The target is a fungal protein containing a glycolipid transfer protein domain, and the binder is a nanobody. The site is mostly helical, with a nonpolar surface bordered by polar side chains and a short loop. Nothing here is measured experimentally; all structures and binding effects are computational predictions.

Target sequence: MTRANSLEHLSRTIAIMPDFFDNLRRSYVDVSIDESGINTAEFLEASEGLVSMFDLIGSAAFSVVQKDMTGNVKKIRDRQLAHPSTSMTLESLVENEVKEKNRTATQGLLWLTRGLSFTAAALRRNVDNSAEELSTSFTKAYESTLRKHHSMLVRPVFSLAMKACPYRKDFYEKLGSDQAKVQQQLQQWLGALEKIVASLNVFYEKTQYGKGL

Starting nanobody: QVQLVESGGGSVQAGGSLRLSCAASGKISSFEFVGWFRQAPGKEREGVAALYISLGLTYYADSVKGRFTVSLDNAKNTVYLQMNSLKPEDTALYYCAASRTVVNSGLTTKNIEYWGQGTQVTVSA

Predicted structure:
Amino acid sequence: MTRANSLEHLSRTIAIMPDFFDNLRRSYVDVSIDESGINTAEFLEASEGLVSMFDLIGSAAFSVVQKDMTGNVKKIRDRQLAHPSTSMTLESLVENEVKEKNRTATQGLLWLTRGLSFTAAALRRNVDNSAEELSTSFTKAYESTLRKHHSMLVRPVFSLAMKACPYRKDFYEKLGSDQAKVQQQLQQWLGALEKIVASLNVFYEKTQYGKGL
Amino acid sequence: QVQLVESGGGSVQAGGSLRLSCAASGKISSFEFVGWFRQAPGKEREGVAALYISLGLTYYADSVKGRFTVSLDNAKNTVYLQMNSLKPEDTALYYCAASRTVVNSGLTTKNIEYWGQGTQVTVSA
Repeated sequence: MTRANSLEHLSRTIAIMPDFFDNLRRSYVDVSIDESGINTAEFLEASEGLVSMFDLIGSAAFSVVQKDMTGNVKKIRDRQLAHPSTSMTLESLVENEVKEKNRTATQGLLWLTRGLSFTAAALRRNVDNSAEELSTSFTKAYESTLRKHHSMLVRPVFSLAMKACPYRKDFYEKLGSDQAKVQQQLQQWLGALEKIVASLNVFYEKTQYGKGL
Repeated sequence: QVQLVESGGGSVQAGGSLRLSCAASGKISSFEFVGWFRQAPGKEREGVAALYISLGLTYYADSVKGRFTVSLDNAKNTVYLQMNSLKPEDTALYYCAASRTVVNSGLTTKNIEYWGQGTQVTVSA
């Protein structure tokens, strides 16, 4: 009788195949936001998950983008670990850092936010336009988000990275075998990411703490 | 610490050629970025040509495409800028620059790790 229940449970477990979003330590959906701001530890954990998505692209040029984002996460985390009681939210972390005439984590969060905005715009474009290849989606997103912040020295690196995008089909297959499930998960995750990025963009615009960084 | 020393500047008539050299005291192959900037009087420093060493990528400003060539000699630890078909508009102080990484905030004049002292290029009409 208990053996029959174990086989039934195992059979149901086998039918559910974990995908990229199932294996995330933290989804952007699960990042806490309240009136004081965006939870720092949860945001950083979710952002590490996004950086790991670039591994699915597997291009040397995109590894430069990954290293850039990972470095920005580290800048923020180092500040959080050094000043835990004043770094519970990203907004608090920045407010307190700027009072100390220090901009390391503030710069890190600014540039991480810009990279996340670019990625979100590219993925939103690709999700909304099912015939579009990732190279086009990332190229158009770059033109509308990140390019204006880059010098002519950085632009060729991103141009190379966007040429190295996998085919749309291959990328989505790497996310998971159940495409309907992957699309539902991506929509929820992307929607949460877009809200966080929008909030951070408003924060930097309103406060001007990112000026000159 | 790495030192960068430029040489090869001088005066030339329009249409002429010059070859700039940038000798590095450290191992240049350890950098992601090596390149050339220039600054004309009263203007901001601008990027001219670059090598992204591990990516095998070169960059040229539109104003110099087809006329300038950046190259690297690992054995001599030296970066070159071959400048052909020079124009008076190319008159500037030319700087060699290098960074170990394409840094988090992008490559700007504020975040490049190493700069040379500069070498003057003057192109007369």

Numbering runs sequentially along each chain, without an antibody numbering scheme. Initially, the binder's CDR2 lies against target Leu153, Pro156, Val157 and Leu160, while CDR3 reaches target Val64, Asp68, Trp111 and Ser151. Each variant is built on, and compared with, the best design so far.

## Methionine at 52

Is Y52M likely to harm binding? No, it is predicted to be about neutral. In CDR2, Tyr52 packs against target Leu153 and Val157 and hydrogen-bonds to the Leu153 backbone. Methionine keeps the packing but loses the bond. Binder Ser105 also leaves target Trp111, though new bonds from the CDR3 backbone to target Asp68 and His150 may compensate. The starting design stays.

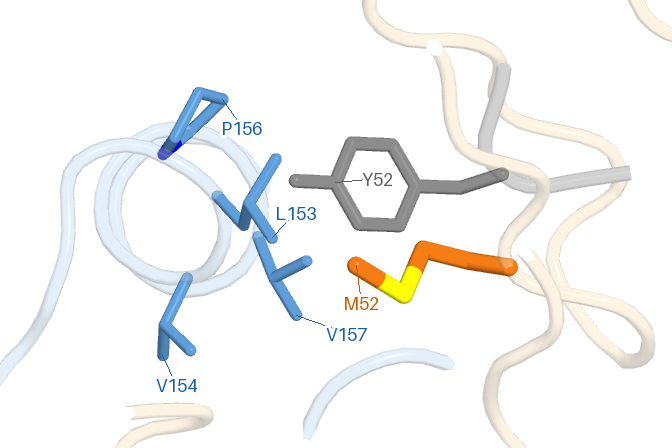
Y52M beside target Leu153, Val154, Pro156 and Val157, with the old side chain gray, the new one orange and target residues blue. These views use one predicted model apiece and draw its polar contacts as dashes; the discussion ignores those that don't recur across predictions.

## Positions 50, 104 and 105

What do A50T, N104T and S105H together do to the interaction? Nothing notable; it is predicted to hold. Position 50 in CDR2 only grazes target Leu153, before and after. In CDR3, Thr104 keeps the backbone hydrogen bond to target Asp68 and adds one from its side chain, while position 105 trades target Trp111 for Gln107. Gains and losses may cancel, and none of these changes is kept.

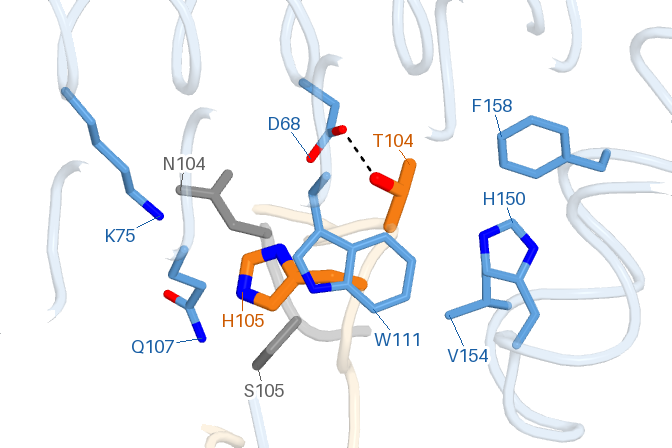
N104T and S105H near target Asp68, Gln107 and Trp111, with the old binder laid onto the new pose.

## Positions 52, 55 and 103

Do Y52R, L55I and V103G favour or disfavour binding? They are predicted to disfavour it strongly. The model cannot place this variant reliably, so there are no new contacts to compare. Arginine could put a charge against nonpolar target Leu153 and Val157, isoleucine reshapes a CDR2 side chain that spans target Ala60 to Leu160, and glycine may make CDR3 floppier. Their effects cannot be separated, and the starting design remains.

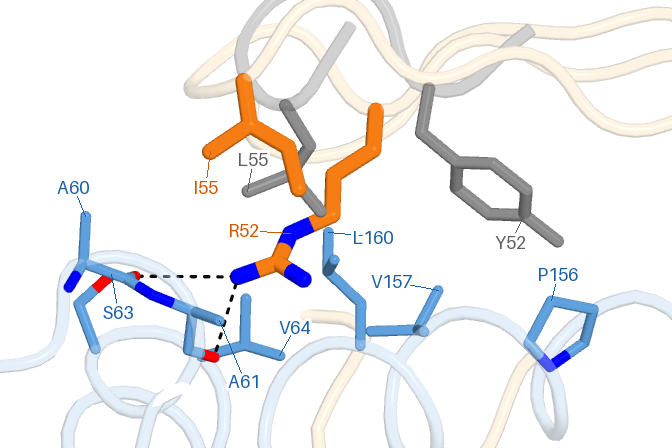
Y52R and L55I near target Ala60, Val64, Val157 and Leu160.

## Threonine at 103

Is V103T likely to be harmful? No, it is predicted to be highly beneficial. This CDR3 residue makes little contact itself: valine brushes target Asp68, and threonine brushes Asp68 and Val154. Its neighbour Asn104, however, gains a side-chain hydrogen bond to target Asp68, a backbone bond to His150 and packing against Trp111. The similarly shaped but more polar threonine may help the loop settle. This becomes the best design so far.

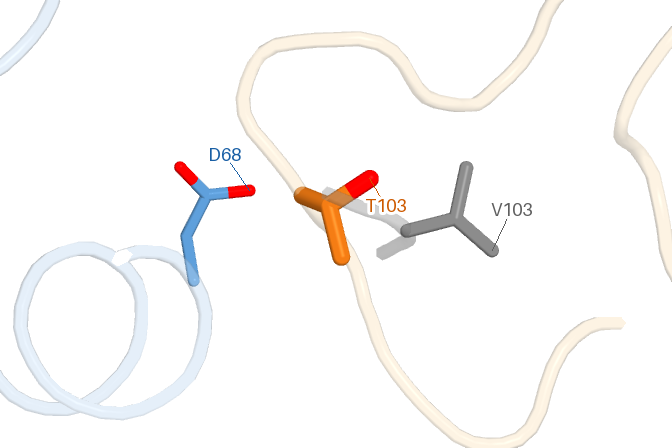
V103T beside target Asp68.

## Leucine at 104

What does N104L do to the interaction? It is predicted to loosen it. The binder's Asn104 side chain hydrogen-bonds to target Asp68 and His150. Leucine retains only the backbone bonds and moves from target Trp111 and Leu146 toward Val64, Val65, Val154, Val157 and Phe158. Its neighbours gain bonds to Asp68, but binder Val102 loses target Val64. The extra nonpolar packing apparently fails to replace a polar side chain here, so Asn104 stays.

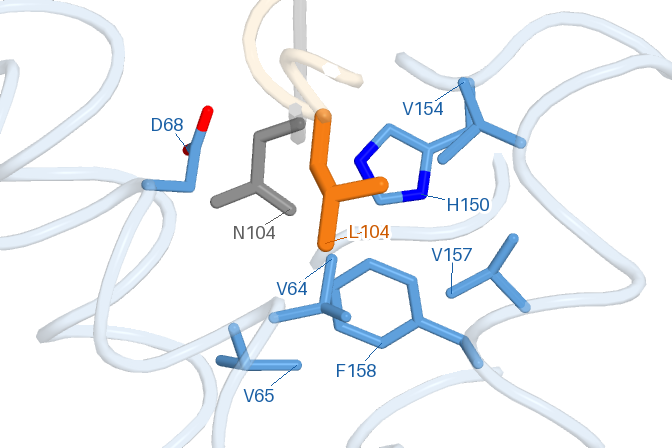
N104L among target Val64, Asp68, His150 and Phe158.

## Positions 102, 103 and 106

Do V102T, T103A and G106D favour or disfavour binding? The prediction is strongly unfavourable. In CDR3, Val102 rests against target Val64 and Val157, whereas threonine only skims Val64. Ala103 meets target Asp68 and Asp106 meets target Trp111, but binder Asn104 loses its side-chain bond to Asp68. Weaker nonpolar packing and a disturbed loop are plausible causes, though no single change can be blamed. All are dropped.

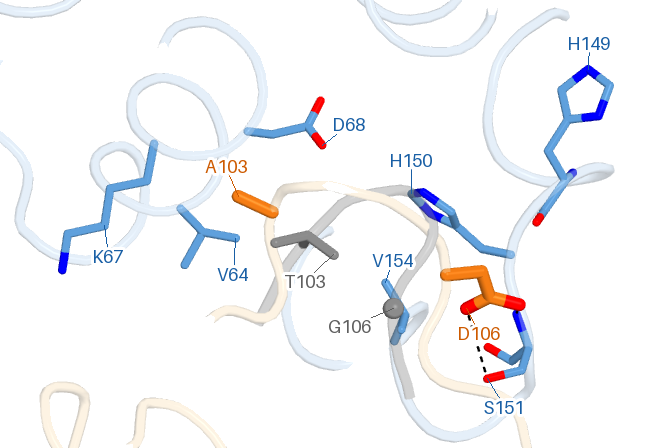
G106D and T103A near target Asp68, His150, Ser151 and Val154.

## Positions 57, 103 and 105

Are L57S, T103V and S105L likely to harm binding? Yes, the predicted harm is large. Leu57 in CDR2 covers target Pro156, Val157 and Leu160, while the small, polar serine finds no lasting contact. Leu105 gives up serine's hydrogen bond to target Gln107. The binder shifts, and although Val103 now packs against target Asp68, Trp111 and Phe158, binder Asn104 loses bonds to Asp68 and His150. These losses probably combine, and the variant is set aside.

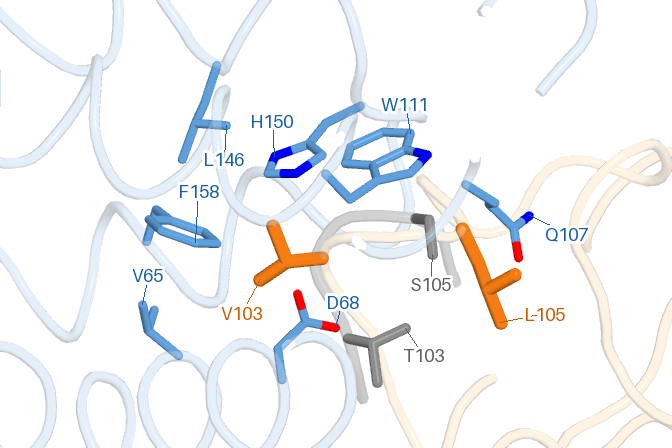
T103V and S105L near target Asp68, Gln107, Trp111 and Phe158.

## Lysine at 55

What does L55K do to the interaction? The model predicts a looser one. Binder Leu55 bridges target Ala60 and Ala61 on one side and Val157 and Leu160 on the other. Lysine keeps only the latter pair, and its charge gains no partner. This nonpolar patch seems to suit leucine better, and Leu55 stays.

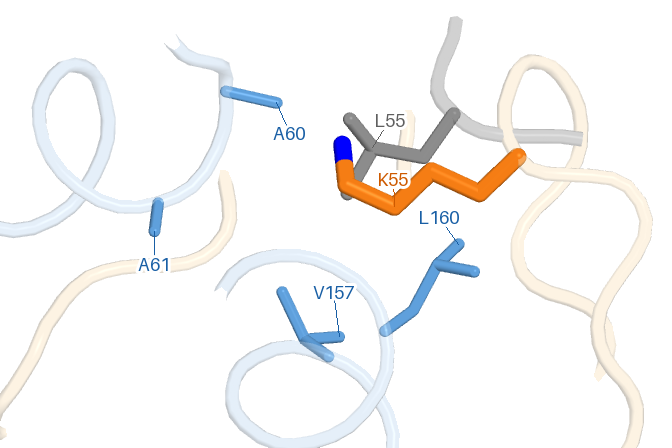
L55K beside target Ala60, Ala61, Val157 and Leu160.

## Histidine at 52

Does Y52H favour or disfavour binding? It is predicted to disfavour it strongly. Tyrosine's contacts with target Leu153 and Val157 give way to an uncertain placement of the whole binder. Since methionine is tolerated in the starting design, the likelier problem is histidine's polarity against this surface, more than the missing hydroxyl. Tyr52 stays.

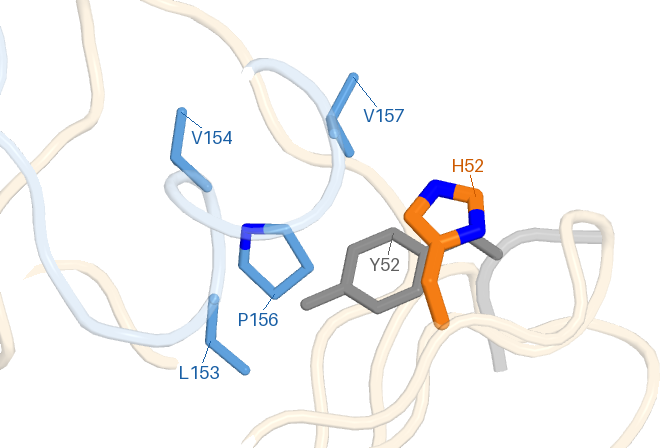
Y52H beside target Leu153, Val154, Pro156 and Val157.

## Positions 50, 52 and 102

Are A50S, Y52K and V102T likely to be harmful? Yes, they are predicted to be very harmful. No dependable binding arrangement emerges. All three make the binder more polar where it faces target Leu153, Val157 and Val64. Lys52 is a suspect, given the other results at that position, but this variant does not isolate it. None is carried forward.

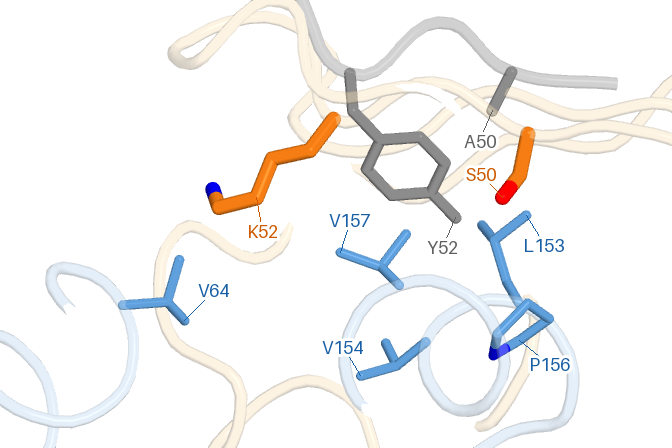
Y52K and A50S near target Val64, Leu153 and Val157.

## Leucine at 59

What does Y59L do to the interaction? It is predicted to loosen it greatly. Tyr59 in CDR2 lies against target Met152 and Leu153, while leucine touches Leu153 and Pro156. Binder Phe33 and Phe37 both lose Leu153, and Leu55 loses target Val157. A flat ring at 59 may help seat the surrounding residues in a way a branched chain cannot. Tyr59 stays.

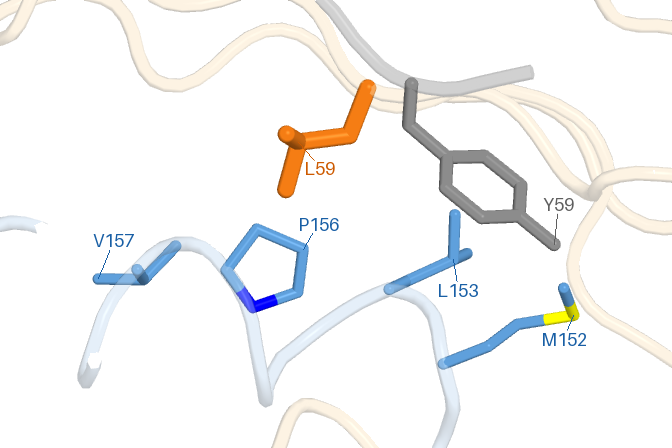
Y59L beside target Met152, Leu153, Pro156 and Val157.

## Methionine at 106

Does G106M favour or disfavour binding? It is expected to disfavour it. Gly106 in CDR3 sits lightly against target Ser151 and Val154. Methionine merely brushes Val154, and binder Val102 loses target Val64. The contacts explain little, but glycine may allow a loop shape that larger residues hinder. The change is dropped.

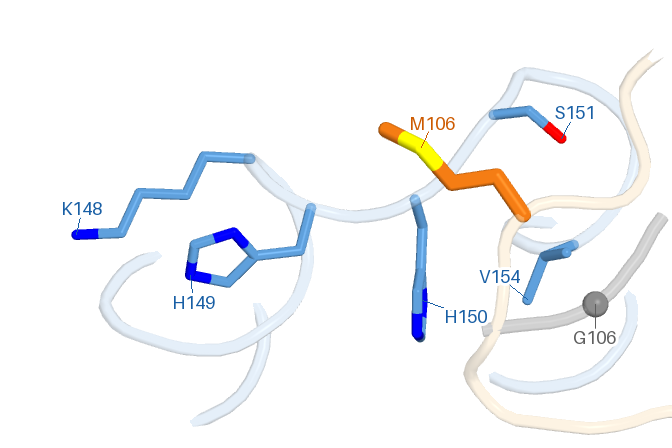
G106M near target His149, His150, Ser151 and Val154.

## Phenylalanine at 32

Is E32F likely to harm binding? Yes, substantially, according to the prediction. Glu32 in CDR1 forms a salt bridge with target Lys67. Phenylalanine packs against target Val64 instead, which apparently does not make up for the lost charge pairing. Glu32 stays.

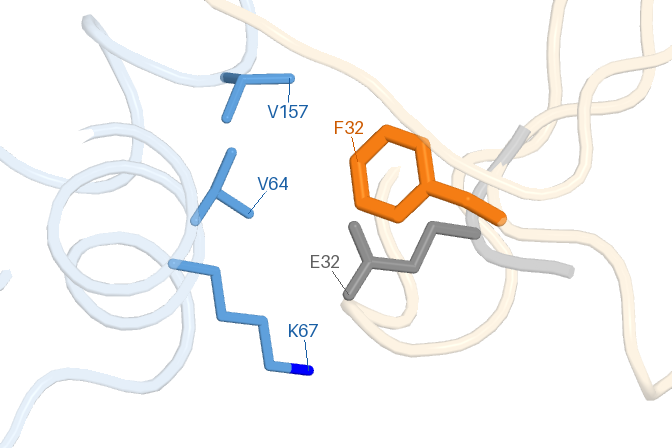
E32F beside target Val64, Lys67 and Val157.

## Positions 50, 59 and 103

What do A50S, Y59H and T103F do to the interaction? They are predicted to tighten it. Ser50 grazes target Leu153 as alanine does, and His59 keeps a ring but trades target Met152 and Leu153 for Pro156. Where Thr103 makes only light contact, Phe103 packs against target Val64, Val65, His150, Val154 and Val157, with backbone hydrogen bonds to Asp68 and His150.

Filling this largely nonpolar pocket plausibly outweighs the bonds binder Asn104 loses, although phenylalanine is not tested alone. All three changes enter the best design so far.

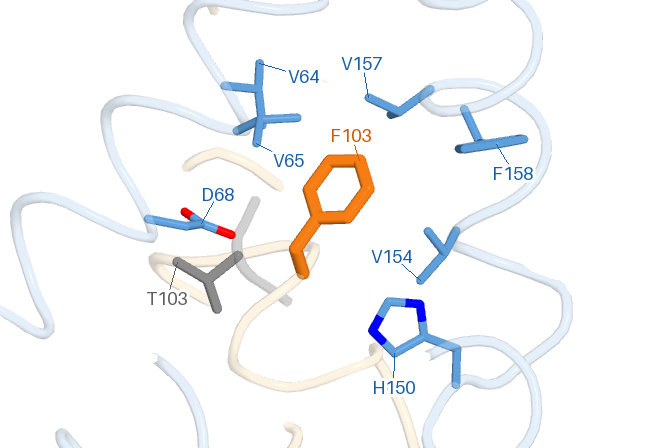
T103F among target Val64, Val65, Asp68, His150, Val154 and Val157.

## Serine at 104

Does N104S favour or disfavour binding? It is predicted to favour it. Like binder Asn104, serine packs against target Asp68, bonds to it through its own backbone and hydrogen-bonds to target Asn72. It loses a side-chain bond to the Asp68 backbone, so the contacts do not explain the gain. A smaller polar residue may fit more easily beside Phe103. The change is kept.

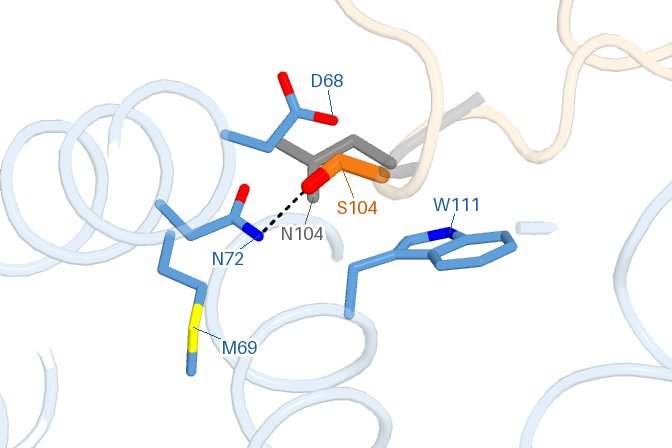
N104S beside target Asp68, Met69, Asn72 and Trp111.

## Aspartate at 111

Is N111D likely to be harmful? Yes, a large loss is predicted. The binder's Asn111, in CDR3, lightly touches the target's Trp111 and Leu213, and aspartate brushes only the tryptophan. Further along the loop, Val102 loses target Val64 and Val157, and Phe103 loses target His150. The new charge may unsettle CDR3, though the local contacts do not show how. Asn111 stays.

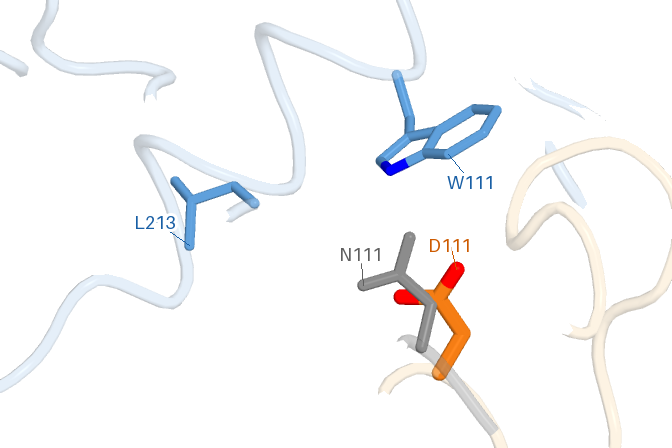
N111D near target Trp111 and Leu213.

## What the target wants

The best design overall carries A50S, Y59H, V103F and N104S. It is predicted to bind far better than the starting nanobody, and its interface is modelled with confidence.

Final nanobody: QVQLVESGGGSVQAGGSLRLSCAASGKISSFEFVGWFRQAPGKEREGVASLYISLGLTHYADSVKGRFTVSLDNAKNTVYLQMNSLKPEDTALYYCAASRTVFSSGLTTKNIEYWGQGTQVTVSA

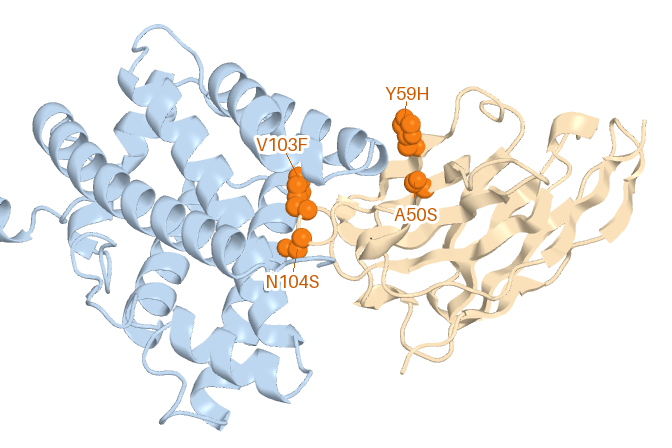
The final complex, with the target pale blue, the binder pale orange and side chains that differ from the start as orange spheres.

The predictions favour nonpolar cover over target Val64, Leu153, Pro156, Val157 and Leu160, supplied by binder Phe33, Phe37, Tyr52, Leu55, Leu57, Val102 and Leu107. Position 52 appears to need a large, mostly nonpolar side chain. Position 59 seems to suit a ring, either tyrosine or, alongside other changes, histidine.

In CDR3, they favour Phe103 in the pocket lined by target Val65, His150 and Phe158, followed by a small polar residue at 104 that reaches target Asn72. The loop's backbone hydrogen-bonds to target Asp68, His150 and Ser151, with Gly106 and Leu107 holding Ser151. Glutamate is favoured over phenylalanine at binder position 32, although in the final model it rests against target Val64 and the salt bridge is not seen.

The binder changes to avoid, by these predictions, are histidine and probably positive charges at 52, lysine at 55, leucine at 59 or 104, bulk at 106 and aspartate at 111. Polar replacements at 57 and 102 are also suspect, though tested only in combinations. Even lightly contacting CDR3 positions deserve care, because changing them can alter how their neighbours meet the target.